Student: The target is subtilisin inhibitor 1 from Triticeae. The site puts a helix beside an exposed strand, mixing small and greasy side chains with charged ones. How can a nanobody cover the nonpolar parts while satisfying the polar groups?

The target sequence is: MSTAKTSWPEVVGWPAAQAVTQVGTDRPDVAIEVLPSGTNVTPGFSNKRVRVFFDGTGSVEATPTVG

The starting nanobody is: QVQLQESGGGLVQAGGSLRLSCAASGNIRSIFVSGWYRQAPGKERELVASIDDGGITDYADSVKGRFTISRDNAKNTVYLQMNSLKPEDTAVYYCAAAIDIGLNYAPGSVTYRFYWGQGTQVTVSS

Structure prediction before any mutation:
């Protein structure tokens, strides 16, 4: 069922560019915020945002989720 | 307003070549990743090739050695050189890109939106 996808566990460990591509393909309606590991983020939830955290190798370090 | 416009599609004989272009216009601060996708009738859209802002490329196995993606950063344009074309390459080809348009800035992050072109038909005859 392709009701709106909210989580991308499959992209953990991917290069950030490939993860952003997957999120954007699956959810063209969201803004994708790309952040270095350990970045403090503002509190709050948005149903139109996906955060992608990358580590020092440029790889996705945690499951991107809508929020 | 960001727009992506493909060009360069057409009819070509098997074994021939085409070069697709995708120009991005509008309020563009940067492009994180660009790619070419294709969709044949009755099939799902598939990634053909991508290139990121560091120049790192990725290709679908079915096109490796035949297709080359490249960018001209000064023109915000991405290209797909398609050589040794086969009838199975027949599809509508779409460009897409993750583009920073200056929205939702936060310290230490960049926010992108993903944009799609309208597509260009490539038809490879035997």
């Amino acid at each position: 069922m392709s009701t709106a996808k909210t989580s991308w566990p499959e992209v953990v460990g991917w290069p950030a560019a490939q993860a952003v591509t997957q999120v954007g393909t699956d959810r063209p309606d969201v803004a994708i915020e790309v952040l270095p590991s350990g970045t403090n983020v503002t509190p709050g939830f948005s149903n139109k945002r996906v955060r992608v955290f990358f580590d020092g190798t440029g790889s996705v370090e945690a499951t991107p989720t809508v929020g | 307003q960001v727009q992506l416009q493909e060009s360069g599609g057409g009819l070509v004989q098997a074994g021939g070549s085409l070069r697709l272009s995708c120009a991005a216009s509008g309020n563009i601060r940067s492009i994180f990743v660009s790619g070419w996708y294709r969709q044949a009738p009755g099939k799902e859209r598939e990634l053909v090739a991508s290139i990121d802002d560091g120049g790192i490329t990725d290709y679908a196995d079915s096109v490796k050695g035949r297709f080359t993606i490249s960018r001209d950063n000064a023109k915000n344009t991405v290209y797909l050189q398609m050589n040794s074309l086969k009838p199975e390459d027949t599809a509508v080809y779409y460009c897409a890109a993750a583009i920073d348009i200056g929205l939702n800035y936060a310290p230490g992050s960049v926010t992108y939106r993903f944009y799609w072109g309208q597509g260009t038909q490539v038809t490879v005859s035997s």

Tutor: Every structure and binding outcome here is a prediction, and none is measured. Numbering runs sequentially along each chain, with no antibody scheme. Initially, the nanobody's CDR3 loop pairs backbones with target Ile32 and Val34, while its Phe32, Phe114 and Trp116 rest on the helix. Each step mutates the nanobody and is compared with the reference, the best design so far.

Student: What happens with Ala98 to Glu, Ser109 to Thr and Thr111 to Val in CDR3?

Tutor: The design ranks far worse, and the model cannot place it reliably. Ala98 grazes target Val20, Ser109 hydrogen-bonds to target Glu33, and Thr111 sits on target Ala31. A charge beside Val20 may be costly, but the mutations cannot be separated.

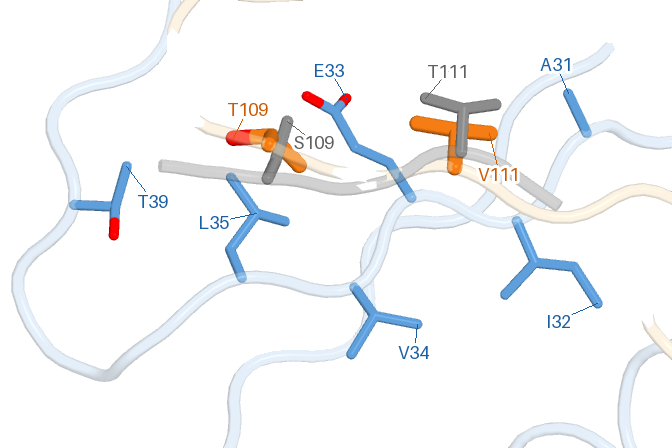
Ser109 to Thr and Thr111 to Val, overlaid on the reference pose near target Ala31, Glu33 and Leu35, with old side chains gray, new ones orange and target residues blue. Throughout, dashed lines are the polar contacts of just the one model drawn; the text follows the consensus of the predictions, so the two can differ.

Student: And Val33 to Trp in CDR1, with Arg113 to Phe in CDR3?

Tutor: Predicted binding is far weaker, with no dependable pose. The original residues lie against target Ala17 and Ala31 respectively, where large rings may not fit.

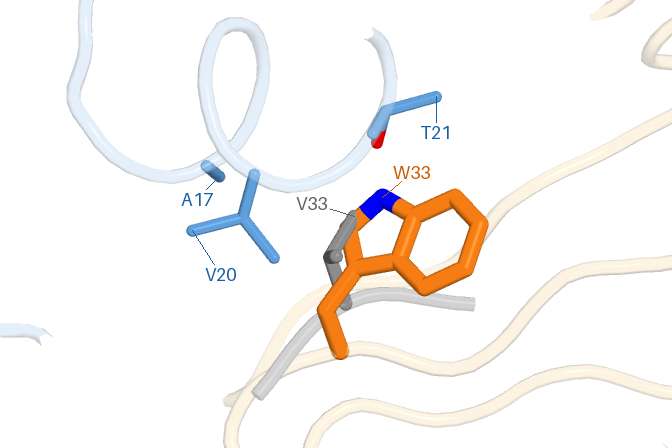
Val33 to Trp beside target Ala17, Val20 and Thr21.

Student: How about Ser109 to Tyr?

Tutor: It ranks about the same, so the reference stays. The ring keeps contact with target Glu33 and Leu35 and reaches Thr39, but the hydrogen bond to Glu33 goes, perhaps an even trade.

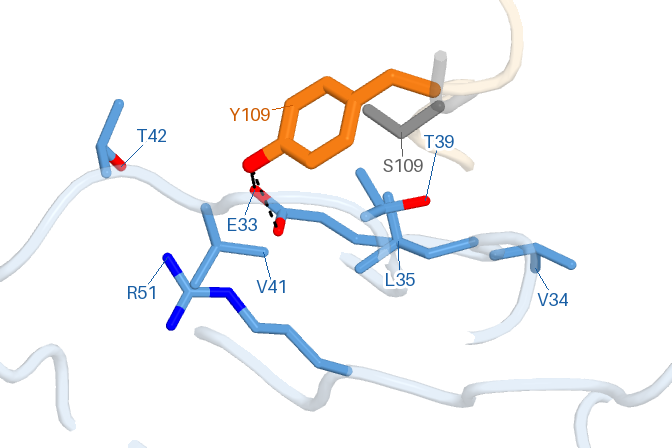
Ser109 to Tyr near target Glu33, Leu35 and Thr39.

Student: What about Phe32 to Tyr in CDR1, plus Val110 to Ile and Phe114 to Trp?

Tutor: This ranks better and becomes the reference. Tyr32 keeps its helix packing and adds a hydrogen bond to target Ala17's backbone. Trp114 extends beyond target Thr21 and Gly24 to Thr25 and Pro28; glycine, lacking a side chain, leaves room for a broad ring. Ile110 preserves the backbone pairing, though Ser109 lets go of target Glu33. No one mutation can claim the gain.

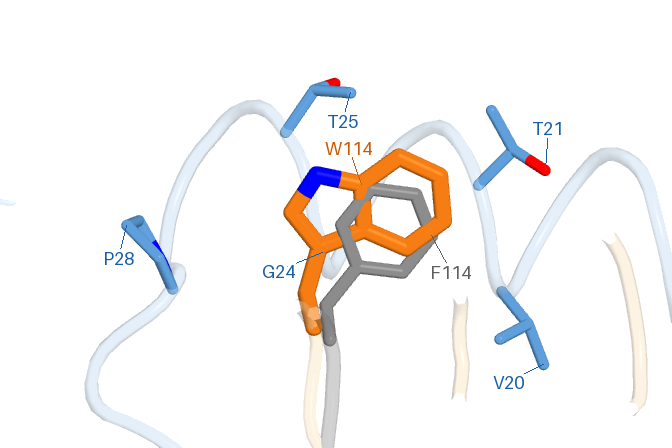
Phe114 to Trp against target Thr21, Gly24, Thr25 and Pro28.

Student: Suppose we change Tyr112 to Glu in CDR3.

Tutor: That is expected to be a far weaker binder, and no trustworthy pose emerges. Tyr112 pairs backbones with target Ile32 and leans on Val34. A carboxylate there probably sheds water without gaining a partner.

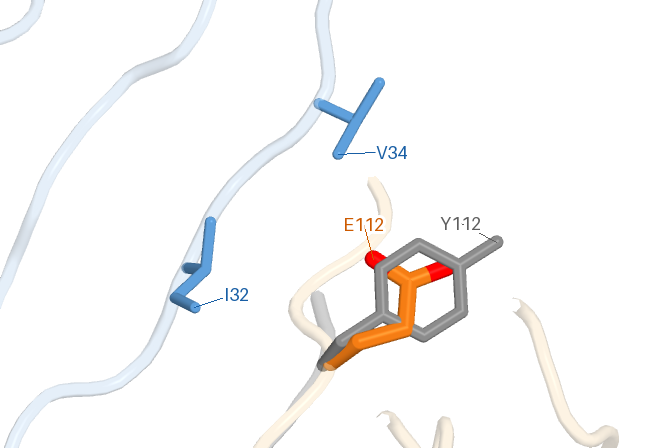
Tyr112 to Glu, overlaid on the reference pose by target Ile32 and Val34.

Student: Then Tyr32 to Thr, with Tyr105 to Arg in CDR3?

Tutor: The pair ranks far worse. Thr32 only brushes target Ala17 and Val20, losing the ring's packing and hydrogen bond, while Arg105 gives up tyrosine's faint contacts. Trp114 also slips off target Thr25 and Pro28, suggesting a shifted fit.

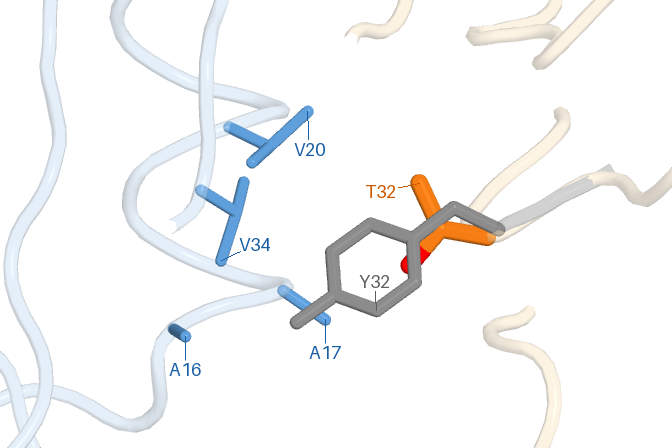
Tyr32 to Thr near target Ala16, Ala17 and Val20.

Student: What do Arg113 to Tyr and Trp114 to Tyr do?

Tutor: They make the design far less likely to bind, by the model, and leave its position uncertain. Arg113's contact with target Ala31 and Trp114's helix coverage are both at stake. Since the smaller Phe114 holds a pose earlier, I suspect the new hydroxyl or the ring at 113.

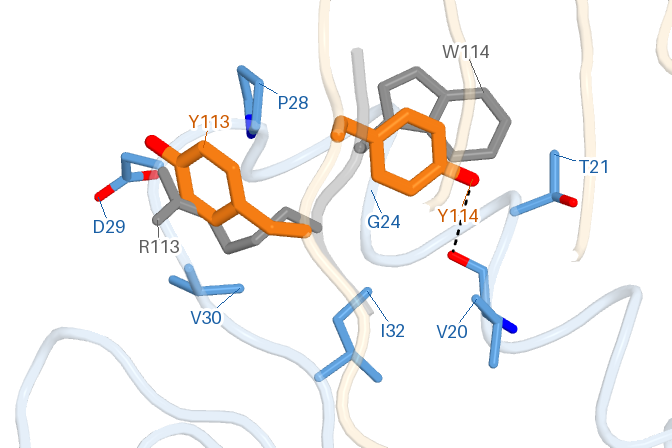
Arg113 to Tyr and Trp114 to Tyr near target Thr21, Gly24, Pro28 and Val30.

Student: And Tyr105 to Phe with Thr111 to His?

Tutor: Predicted binding is essentially unchanged, and neither is kept. His111 adds target Ala31 to threonine's contact with Glu33, but Phe105 has no lasting contact and Tyr32 loses its hydrogen bond. These may cancel.

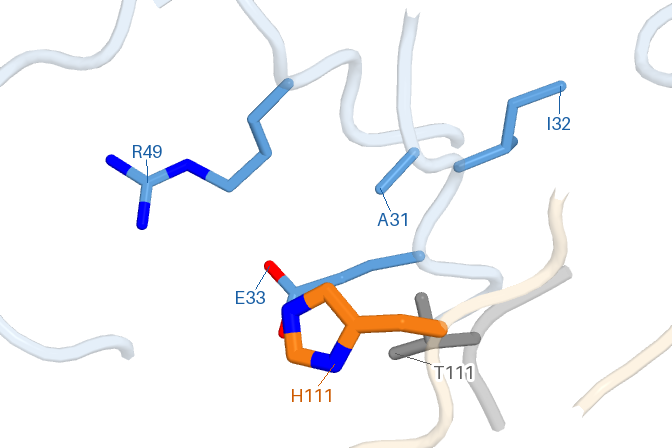
Thr111 to His beside target Ala31 and Glu33.

Student: How do Val33 to Arg and Pro107 to Arg fare?

Tutor: They rank far worse, without a credible pose. Val33 lightly touches target Ala17 and Thr21, and CDR3's Pro107 skims target Thr39. Long cations may crowd these spots, and losing proline may loosen the loop.

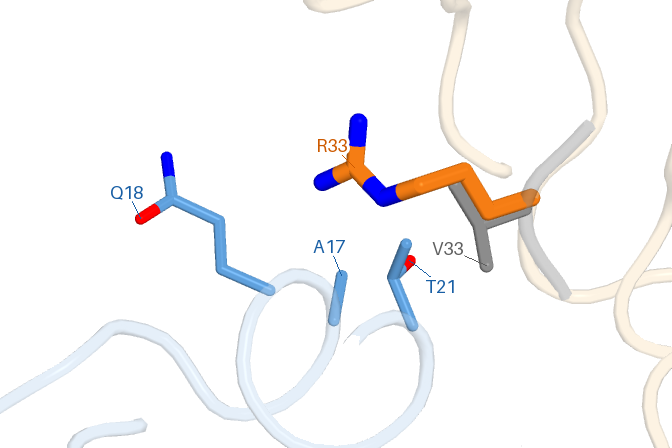
Val33 to Arg, overlaid on the reference pose near target Ala17, Gln18 and Thr21.

Student: What about Gly108 to Asp and Tyr112 to Asn in CDR3?

Tutor: Predicted binding is much weaker, and placement is unreliable. Gly108 lies just within reach of target Pro36 and may help the loop turn. Asn112 again puts a polar group by target Val34. Either could be responsible.

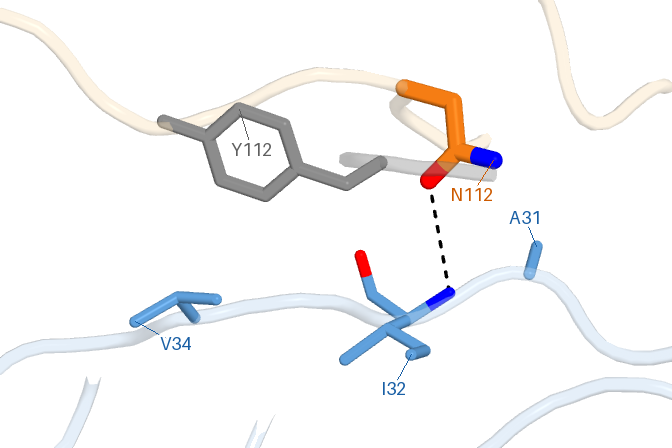
Tyr112 to Asn near target Ala31, Ile32 and Val34.

Student: Consider Ala98 to Pro, Pro107 to Gly and Ser109 to Lys.

Tutor: That design ranks far worse and finds no clear pose. The original residues sit by target Val20, Thr39 and Leu35 respectively. Proline and glycine alter backbone flexibility, so CDR3's shape may suffer.

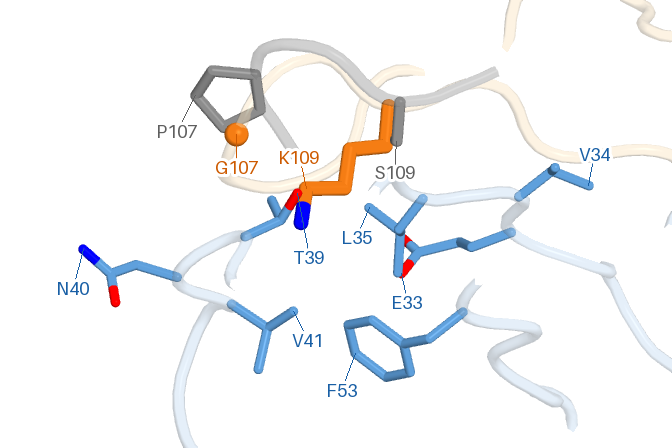
Ser109 to Lys and Pro107 to Gly, overlaid on the reference pose near target Leu35 and Thr39.

Student: And Tyr32 to Met, Tyr112 to Glu and Trp114 to Arg?

Tutor: A far weaker binder is expected, again without a reliable pose. The rings covering the target's helix and Val34 disappear together. Glu112 does comparable harm alone, so we learn little about the others.

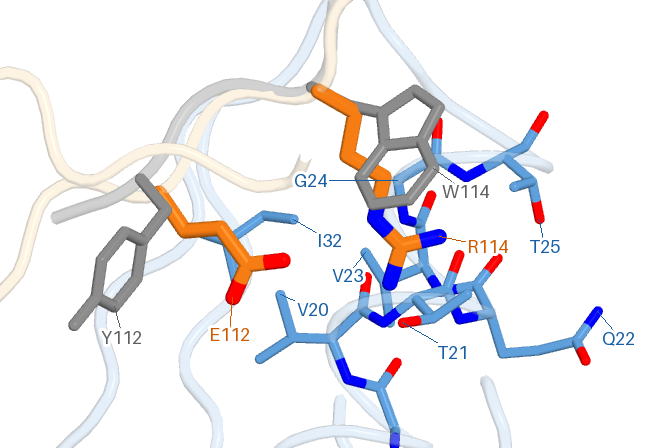
Trp114 to Arg and Tyr112 to Glu, overlaid on the reference pose near target Val20, Gly24 and Ile32.

Student: What if Tyr105 to Phe accompanies Ser109 to Tyr?

Tutor: It ranks worse. Tyr109 spreads beyond target Leu35 and hydrogen-bonds to the backbone at Asn40 and Thr42, while Phe105 stays unengaged. However, Trp114 and Trp116 leave target Thr25, and Trp114 leaves Pro28 too. New loop contacts may come at the helix's expense.

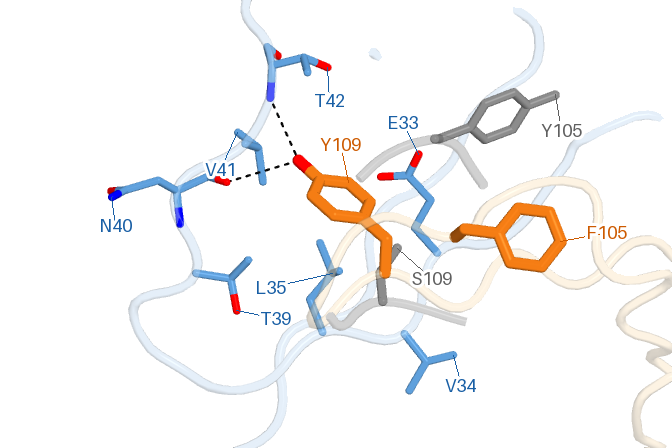
Ser109 to Tyr and Tyr105 to Phe near target Leu35, Asn40 and Thr42.

Student: What does Ala106 to Ser do in CDR3?

Tutor: Predicted binding is far stronger, making this the reference. Alanine has no persistent contact, whereas serine hydrogen-bonds to target Glu33 through both backbone and side chain, and to Thr42's backbone. Tyr105 now meets target Arg49, and Ser109 regains Glu33. A small hydroxyl suits a carboxylate and probably anchors the loop without crowding it.

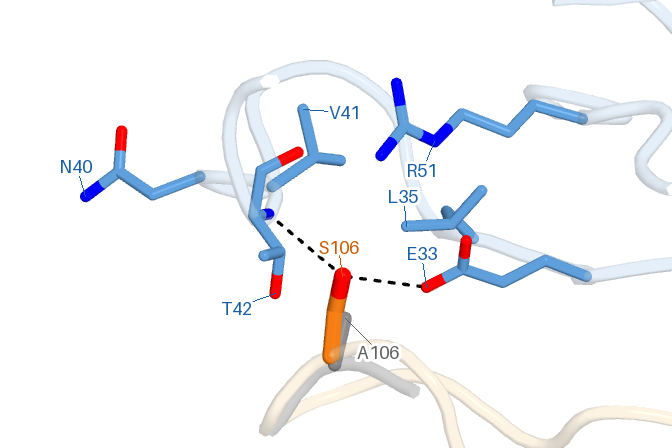
Ala106 to Ser beside target Glu33 and Thr42.

Student: And Asp58 to Asn in CDR2, with Tyr112 to Val?

Tutor: The design is more likely to bind, by the model, and both are kept. Position 58 remains marginal at target Gln18. Val112 keeps the backbone bond to target Ile32, while Ile110 and Tyr32 now cover Val34, though Ser109 loses Glu33. Valine is nonpolar and favors strands, which may help, but neither mutation is tested alone.

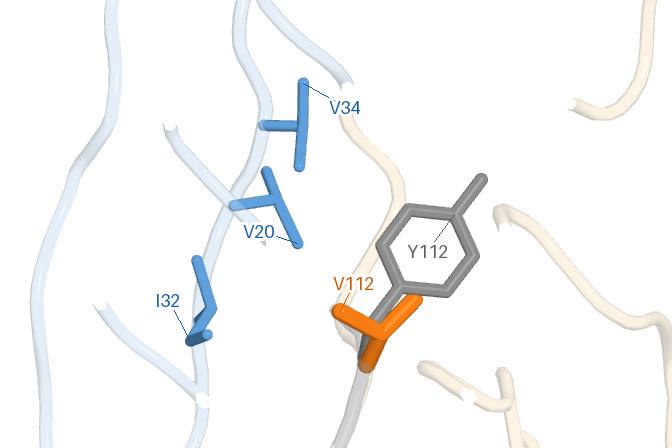
Tyr112 to Val near target Val20, Ile32 and Val34.

Student: How about Tyr32 to Lys?

Tutor: It ranks far worse, with no settled pose. Tyrosine covers target Ala17, Val20 and Val34, a greasy patch that probably cannot compensate a buried charge.

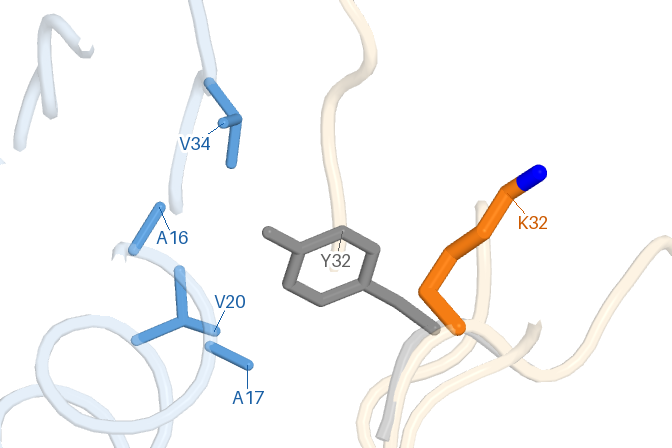
Tyr32 to Lys near target Ala17, Val20 and Val34.

Student: And Arg113 to Lys?

Tutor: The ranking hardly moves, so arginine stays. Both rest on target Ala31, suggesting that either long, flexible cation serves.

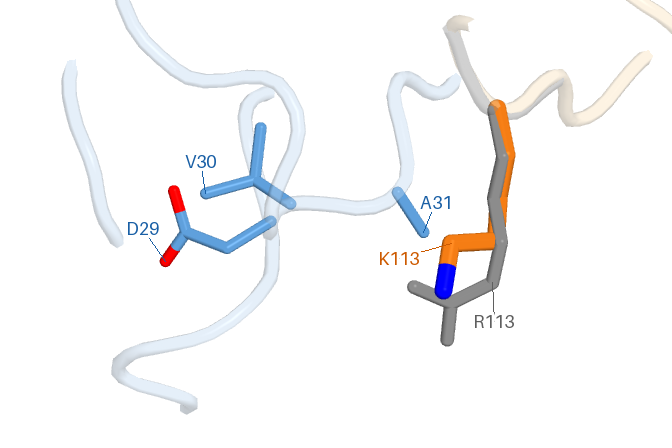
Arg113 to Lys near target Asp29, Val30 and Ala31.

Student: Which design is best overall?

Tutor: The one carrying Tyr32, Asn58, Ser106, Ile110, Val112 and Trp114. It ranks far better than the start, with a confidently predicted interface.

Its sequence is: QVQLQESGGGLVQAGGSLRLSCAASGNIRSIYVSGWYRQAPGKERELVASIDDGGITNYADSVKGRFTISRDNAKNTVYLQMNSLKPEDTAVYYCAAAIDIGLNYSPGSITVRWYWGQGTQVTVSS

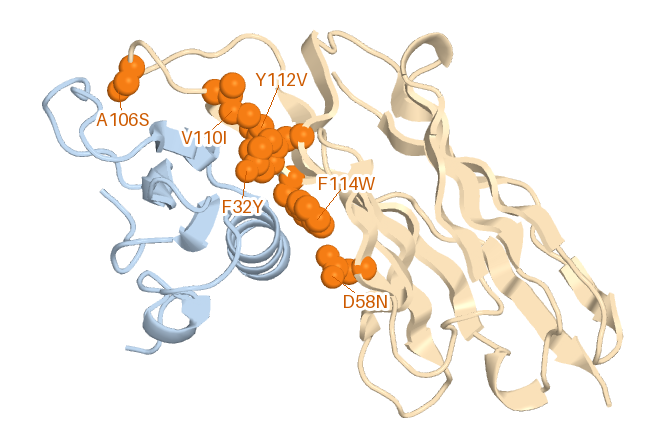
The final complex, with the target pale blue, the nanobody pale orange and side chains that differ from the start as orange spheres.

Student: So what does this target want from a binder?

Tutor: The predictions favor nonpolar residues at nanobody positions 110 and 112, pairing backbones with target Val34 and Ile32. They favor aromatic cover on the helix: Tyr32 over target Ala17 and Val20, Trp114 over Gly24, and framework Trp116 on Thr25. The clearest single gain is a small hydroxyl at 106, facing target Glu33.

They disfavor lysine at 32 and glutamate at 112, both probably charges against nonpolar surface. Evidence from combined mutations also argues, less firmly, against bulk at 33, rings at 113, disturbing the proline and glycine in CDR3, and gaining loop contacts while losing the helix.